The target was a tetrapod protein S100-P-like.

Target sequence: MTELETAVATIIDVFHNYAATEGDKYSLTKGELKTLVEKELPGILSSAKEKDGSEELLKDLDENDDNKLDLKNFVVFLASLATLGSKNVPPK

Starting binder: PSRRETRRRIERLYRRLIRRARRRGFHRLGDMIERHFRAFRRAAEDPDLFRETVNNAKLNLYQDYLIYLYLLALRAASGGAAAEAASQ

Folding the sequences together gives this model.
Amino acid sequence: MTELETAVATIIDVFHNYAATEGDKYSLTKGELKTLVEKELPGILSSAKEKDGSEELLKDLDENDDNKLDLKNFVVFLASLATLGSKNVPPK
Amino acid sequence: PSRRETRRRIERLYRRLIRRARRRGFHRLGDMIERHFRAFRRAAEDPDLFRETVNNAKLNLYQDYLIYLYLLALRAASGGAAAEAASQ
């Protein structure tokens, strides 16, 4: 398999591993997404200690929402990380 | 809370996150969040879909906040790289 084929397969496998925590393998809850981010993108949530007030407002967003994120939405989220992050990472 | 109150609360969250992103220099992220905000405002005009629209907006805000934190983490990690680049 090529590097790109491997990367796509890895994204799919990681998604399903965290979605499979409960019986629904095809969507992530916000809690499963948080766990995925903590384990696969370490350090991201530790930045939440920033004292600018946005963290307290987003606490309201953790309350009891039934919305789930399917694979397509997860890939769009990763694309946002990659495209926005590439500007803030030095060239190889 | 009323639909008007709920809409105002969501709008305040969008505006705050946009300001945070722009103040940190994350202008492309700010532009992306602003597009989400405009989509929310348009969709919120339909009262029959309001609950779904609010739930989708909360998910978008949560994801946008995670992206904001990710960019902060990358900036902190690249502090040494910035110093090295300046020496070239």

All structures and binding effects here were computed, so they are plausible guesses rather than measurements.

In round 1, L71N/A81S probably left the binder holding the target less tightly than the starting design. In the binder's third helix, L71 had rested against target L84, whereas asparagine hydrogen-bonded to that residue's backbone. Binder position 81 had no steady contact either way, so the bond may have been poor compensation for a hydrophobic contact.

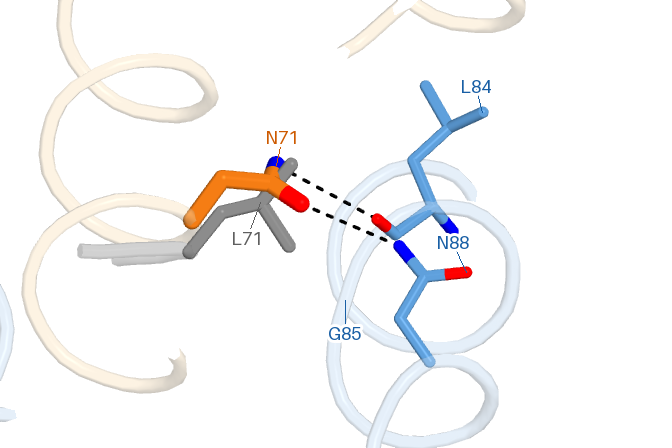
L71N beside target L84, G85 and N88, with the old side chain gray, the new one orange and target residues blue. In every panel, a dashed line is a polar contact in that particular model; the text counts only contacts that most of the models share.

Round 2 tested Y65R/I67P, and the result was a far looser predicted binder than the parent sequence, meaning the best design so far. Binder Y65 had lain against target S54 and L58, and binder I67 against target F77, S80 and L81. The variant could not be placed reliably. Proline may have disrupted the third helix, and arginine was probably ill suited beside a leucine.

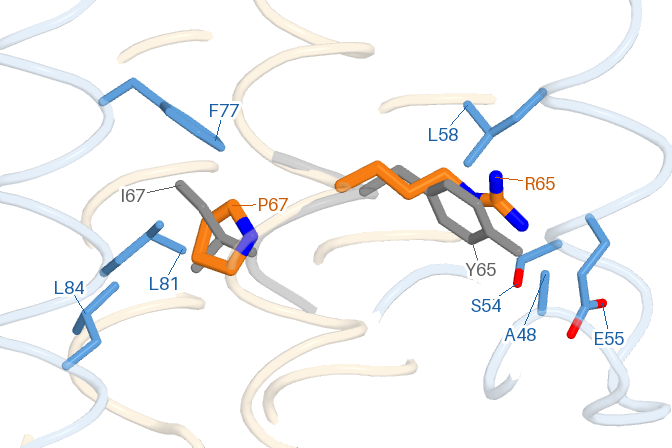
Y65R/I67P overlaid on the earlier pose, near target S54, L58, F77 and L81.

The predicted verdict on E34R/A73Y in round 3 was beneficial. Binder A73 had only grazed target G43 and S47, while tyrosine leaned on G43 and the residue gained a backbone hydrogen bond to S47. Position 34, in the binder's second helix, had no steady contact, so better reach from 73 was the likelier explanation, though untested alone. Both mutations were carried forward.

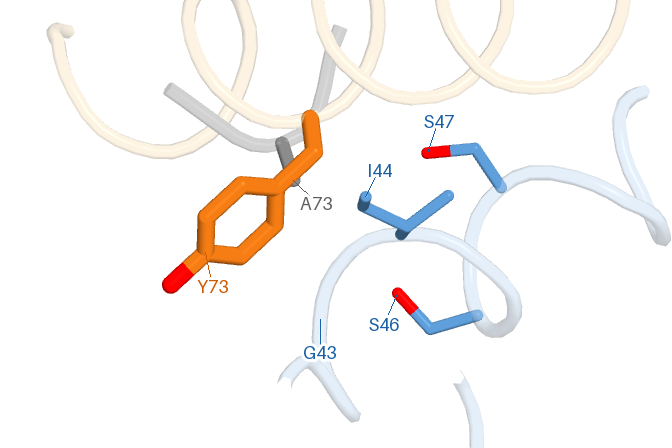
A73Y with target G43, I44, S46 and S47.

With R9Y/L69D, the round 4 binder likely ranked far below the parent sequence. Binder L69 had nestled against target I44, S47 and A48, and aspartate put a charge beside target I44 and L45, presumably at the cost of shedding its water. In the first helix, R9Y also gave up a salt bridge to target E63.

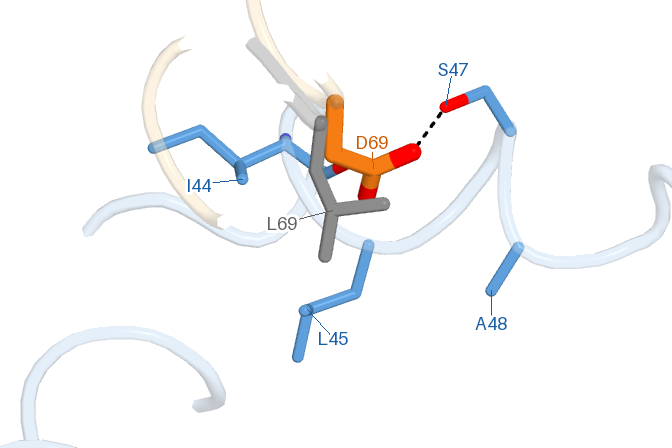
L69D with target I44, L45, S47 and A48.

In round 5, L61P/Y70F probably weakened binding greatly, and no trustworthy complex emerged. Binder L61 had touched the target's own L61, and binder Y70 had covered target I44 and L81. Another proline within the third helix was the obvious suspect, leaving the value of the tyrosine hydroxyl unresolved.

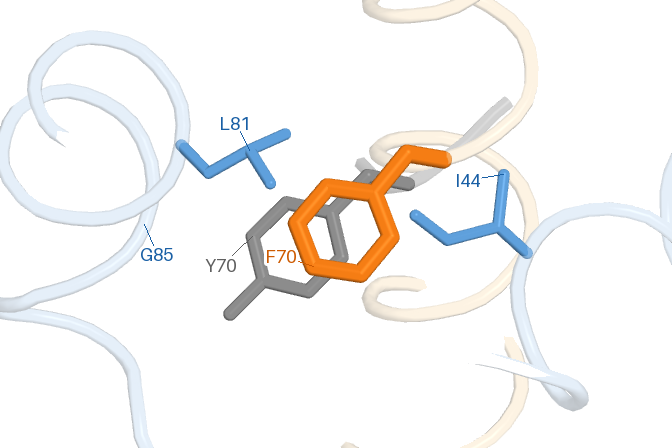
Y70F overlaid on the earlier pose, with target I44, L81 and G85.

Round 6 evaluated K58Q/L69F, which gave a looser predicted binder. Binder position 58 made only glancing contacts before and after. Phenylalanine at 69 kept target I44 and A48 and reached S54 and L58, but lost S47 and its backbone hydrogen bond. The site may have been sensitive to shape as well as hydrophobicity.

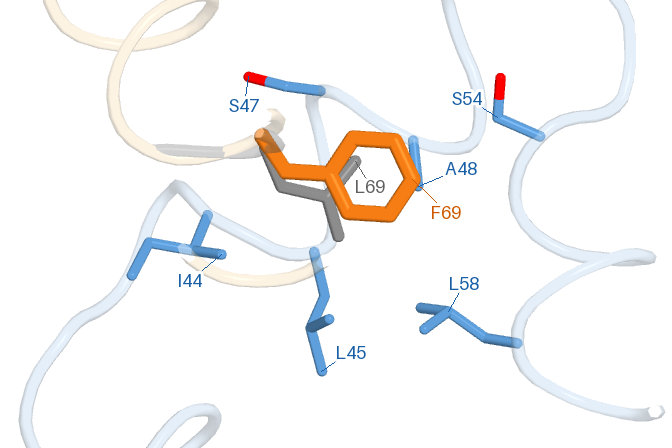
L69F with target I44, S47, A48, S54 and L58.

R20Y/Y65F was predicted to be beneficial in round 7. Like arginine, tyrosine at first-helix position 20 hydrogen-bonded to the backbone of target D52 and G53, but it also laid its ring against G53, S54 and L57. Binder F65 gave up a hydrogen bond to the target S54 backbone while staying against S54, L57, L58 and L61. The added surface at 20 and the less polar ring at 65 could each have helped, and both entered the parent sequence.

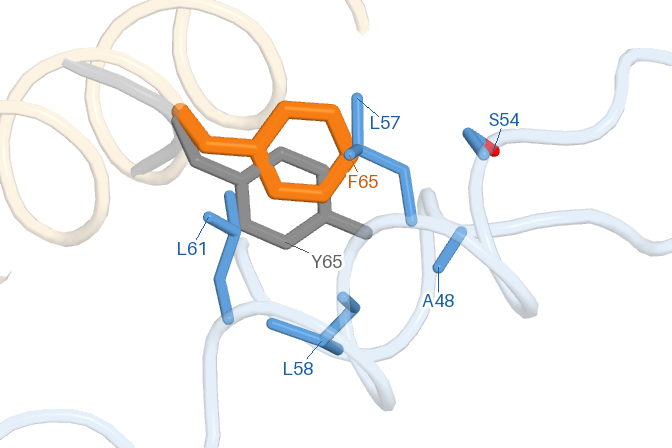
Y65F with target A48, S54, L57, L58 and L61.

With N55W/Y73F in round 8, the binder likely ranked alongside the parent sequence, which was retained. Tryptophan at binder position 55 kept the contacts with target N67 and added K68, to no evident benefit. Binder F73 touched target G43 as tyrosine had, suggesting that the hydroxyl contributed little.

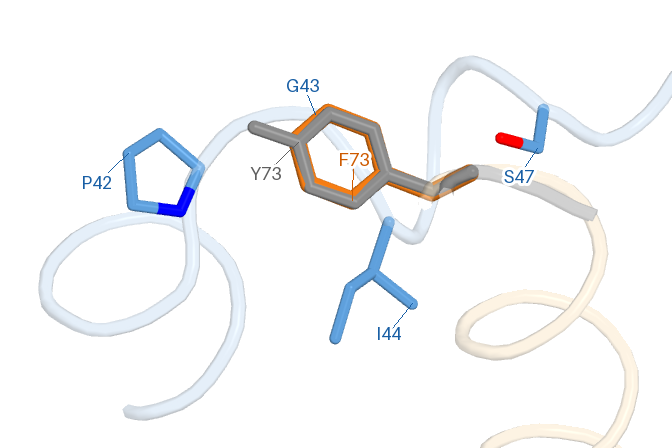
Y73F with target P42, G43, I44 and S47.

Y20R/L74R probably loosened binding in round 9. Binder R20 formed a salt bridge with target D52 and still touched L57, but lost the backbone bonds and the contacts with G53 and S54. Binder R74 exchanged leucine's contacts with target G85 and V89 for a hydrogen bond to the G85 backbone. The new polar interactions apparently did not repay those losses.

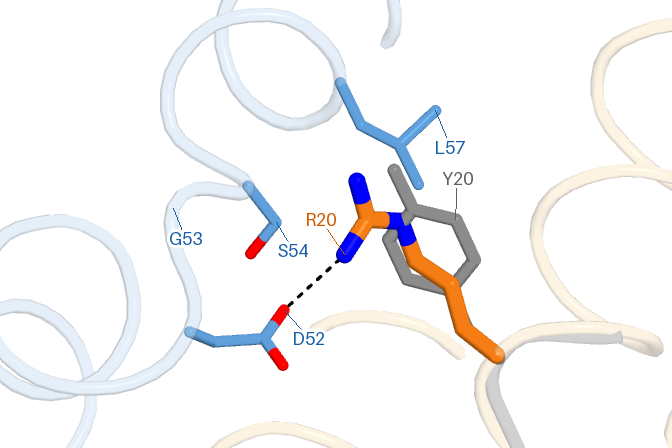
Y20R with target D52, G53, S54 and L57.

Round 10 tried K58M/S78Y, and the binder was predicted to be far looser, with no dependable placement on the target. Methionine could not preserve the salt bridge that binder K58 had by then formed with target E63, and binder S78 had made no steady contact. The contacts did not explain so large a drop.

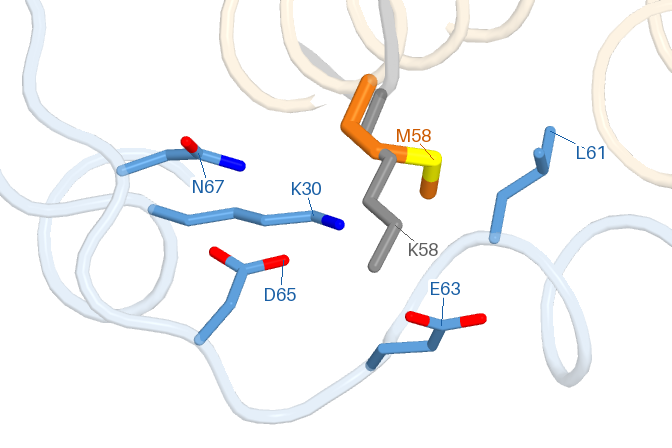
K58M overlaid on the earlier pose, near target K30, E63, D65 and N67.

The computed verdict on L69K/Y70R in round 11 was strongly detrimental. Binder K69 found a hydrogen bond to target S54 and a salt bridge to E55, but kept only I44 of leucine's contacts. Binder R70 still lay against target I44 and L81. Two charges on this largely nonpolar surface probably cost more than the new bonds returned.

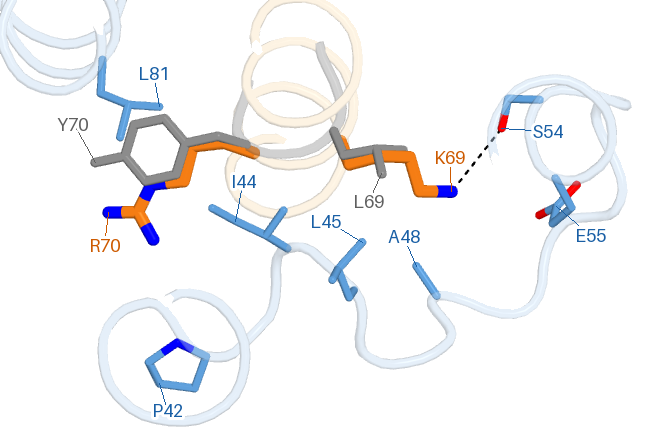
L69K/Y70R with target I44, L45, A48, S54, E55 and L81.

With Y20F/L74F, the round 12 binder likely fell below the parent sequence. Binder F20 kept the ring contacts but lost the hydrogen bonds to the backbone of target D52 and G53, hinting that this hydroxyl mattered. However, binder F74 also left target G85 and V89 for N88, so either mutation could have been responsible.

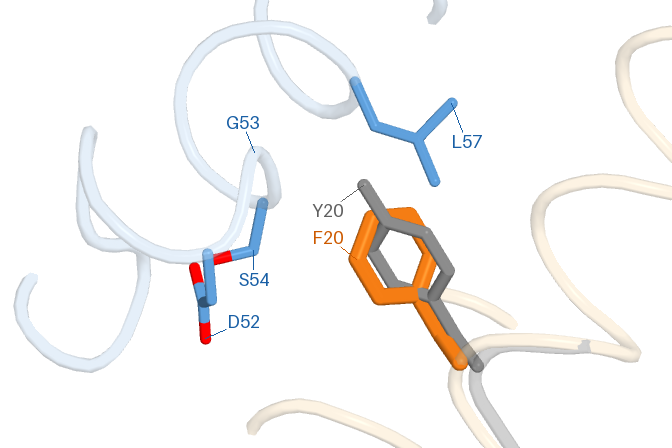
Y20F with target D52, G53, S54 and L57.

In round 13, L29V/L69G probably made binding much weaker. Valine at second-helix position 29 still touched target L84, but binder G69 only skimmed target I44, S47 and A48, where leucine had fitted closely and also reached L45. Glycine presumably left a gap and may have destabilized the helix too.

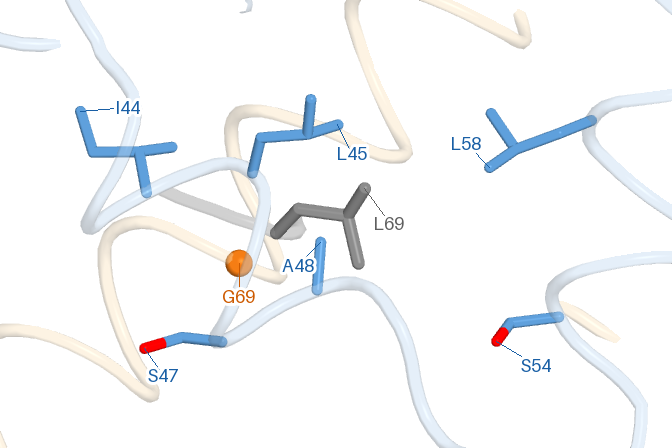
L69G with target I44, L45, S47 and A48.

Round 14 evaluated R51E/Y73Q, which gave a tighter predicted binder. Binder Q73 kept the contact with target G43 and added hydrogen bonds to the backbone of P42 and I44. Its flexible amide plausibly suited the edge of that target loop better than a ring. Binder position 51 had no steady contact, though its charge reversal could have contributed. Both mutations were carried forward.

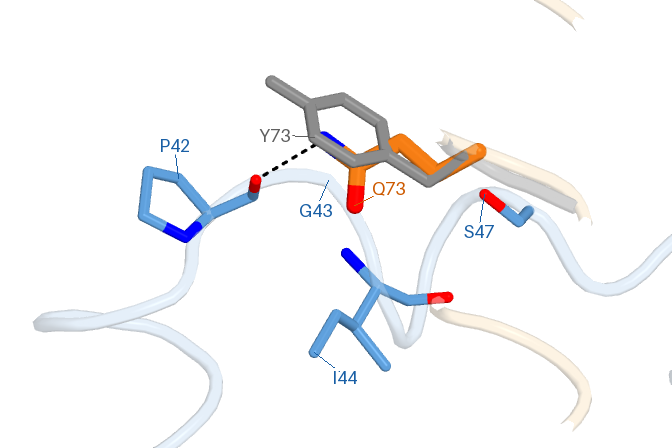
Y73Q with target P42, G43, I44 and S47.

R16E/F65W was predicted to be detrimental in round 15. In the binder's first helix, E16 still touched target L57 but lost arginine's salt bridge to target D60. Binder W65 gained target L45, E55 and a hydrogen bond to S54 while leaving L57 and L61. Either the lost charge pairing or the bulkier ring could have hurt.

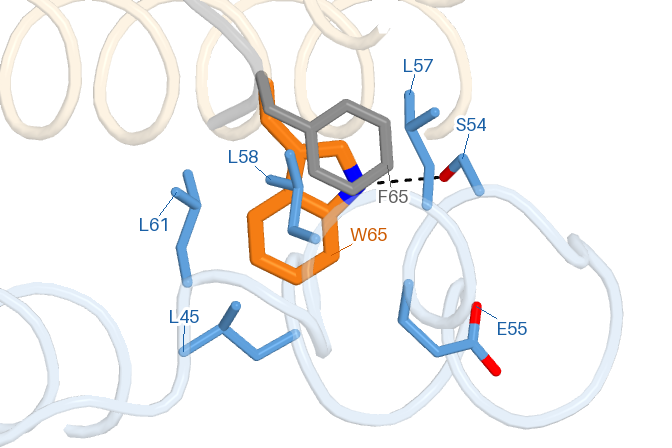
F65W with target L45, S54, E55, L57, L58 and L61.

With F65Y/Q73A in round 16, the binder likely ranked far below the parent sequence. Alanine at binder position 73 lost the bonds to the target P42 and I44 backbone. Binder Y65 hydrogen-bonded to the target E55 backbone but left L57 and L61. Tyrosine had reached both leucines going into round 7, so that loss seemed to depend on context.

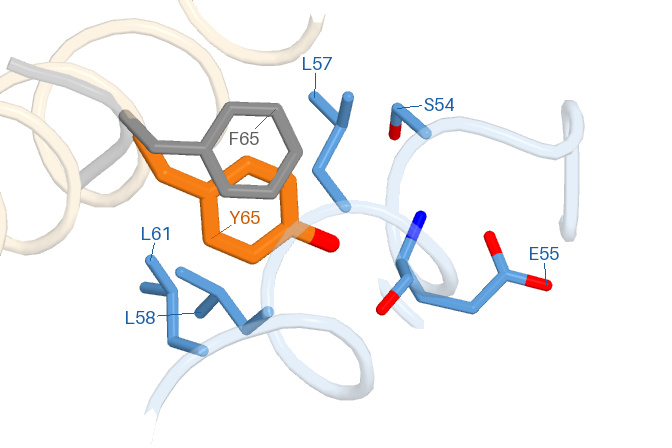
F65Y with target S54, E55, L57, L58 and L61.

In round 17, L69G/Y70D probably left the binder much weaker. Glycine again removed most of binder position 69's contact with target I44, S47 and A48, this time losing L58 as well. Binder D70 set a carboxylate against target I44 and L81, likely a poor substitute for an aromatic ring.

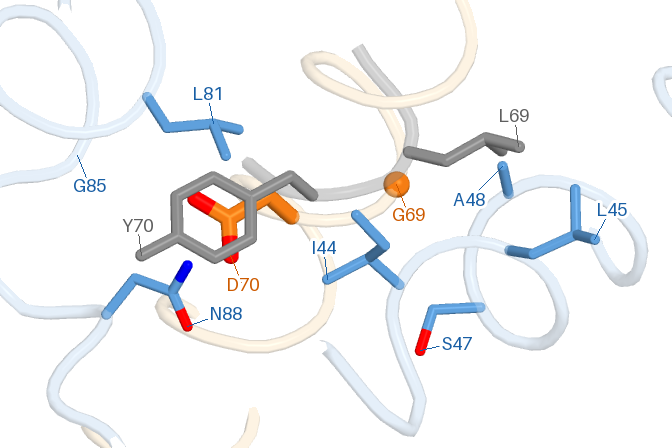
L69G/Y70D with target I44, S47, A48 and L81.

The best design was therefore the round 14 variant, carrying R20Y/E34R/R51E/Y65F/A73Q relative to the start. It was predicted to bind far better than the starting design, and its interface was modelled with confidence.

Final binder: PSRRETRRRIERLYRRLIRYARRRGFHRLGDMIRRHFRAFRRAAEDPDLFEETVNNAKLNLYQDFLIYLYLLQLRAASGGAAAEAASQ

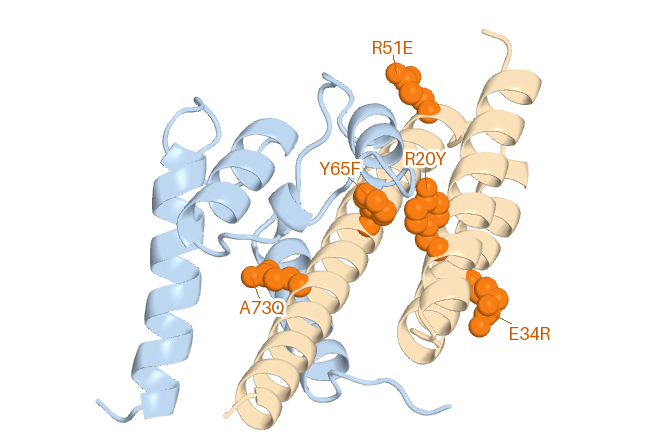
The final complex, with the target pale blue, the binder pale orange and side chains that differ from the start as orange spheres.

Overall, the predictions favored an intact third helix presenting a hydrophobic face. Binder F65 lay against the target's L57, L58 and L61, binder L69 and Y70 around target I44, binder L66 and I67 against target F77, and binder L71 against target L84. Every variant that replaced binder L69 fared worse, and keeping leucine at 74 was also favored, although mutations always came in pairs and individual credit remained an inference.

Around that core, the predictions favored side chains that bonded to the target's backbone while keeping close contact: binder Y20 at target D52 and G53, and binder Q73 at target P42 and I44. Basic binder residues at 9, 16 and 58 complemented target D60 and E63. They disfavored proline in the third helix, glycine at 69, charges at 69 or 70, larger rings at 65 or 69, and trading a hydrophobic contact for an isolated polar bond.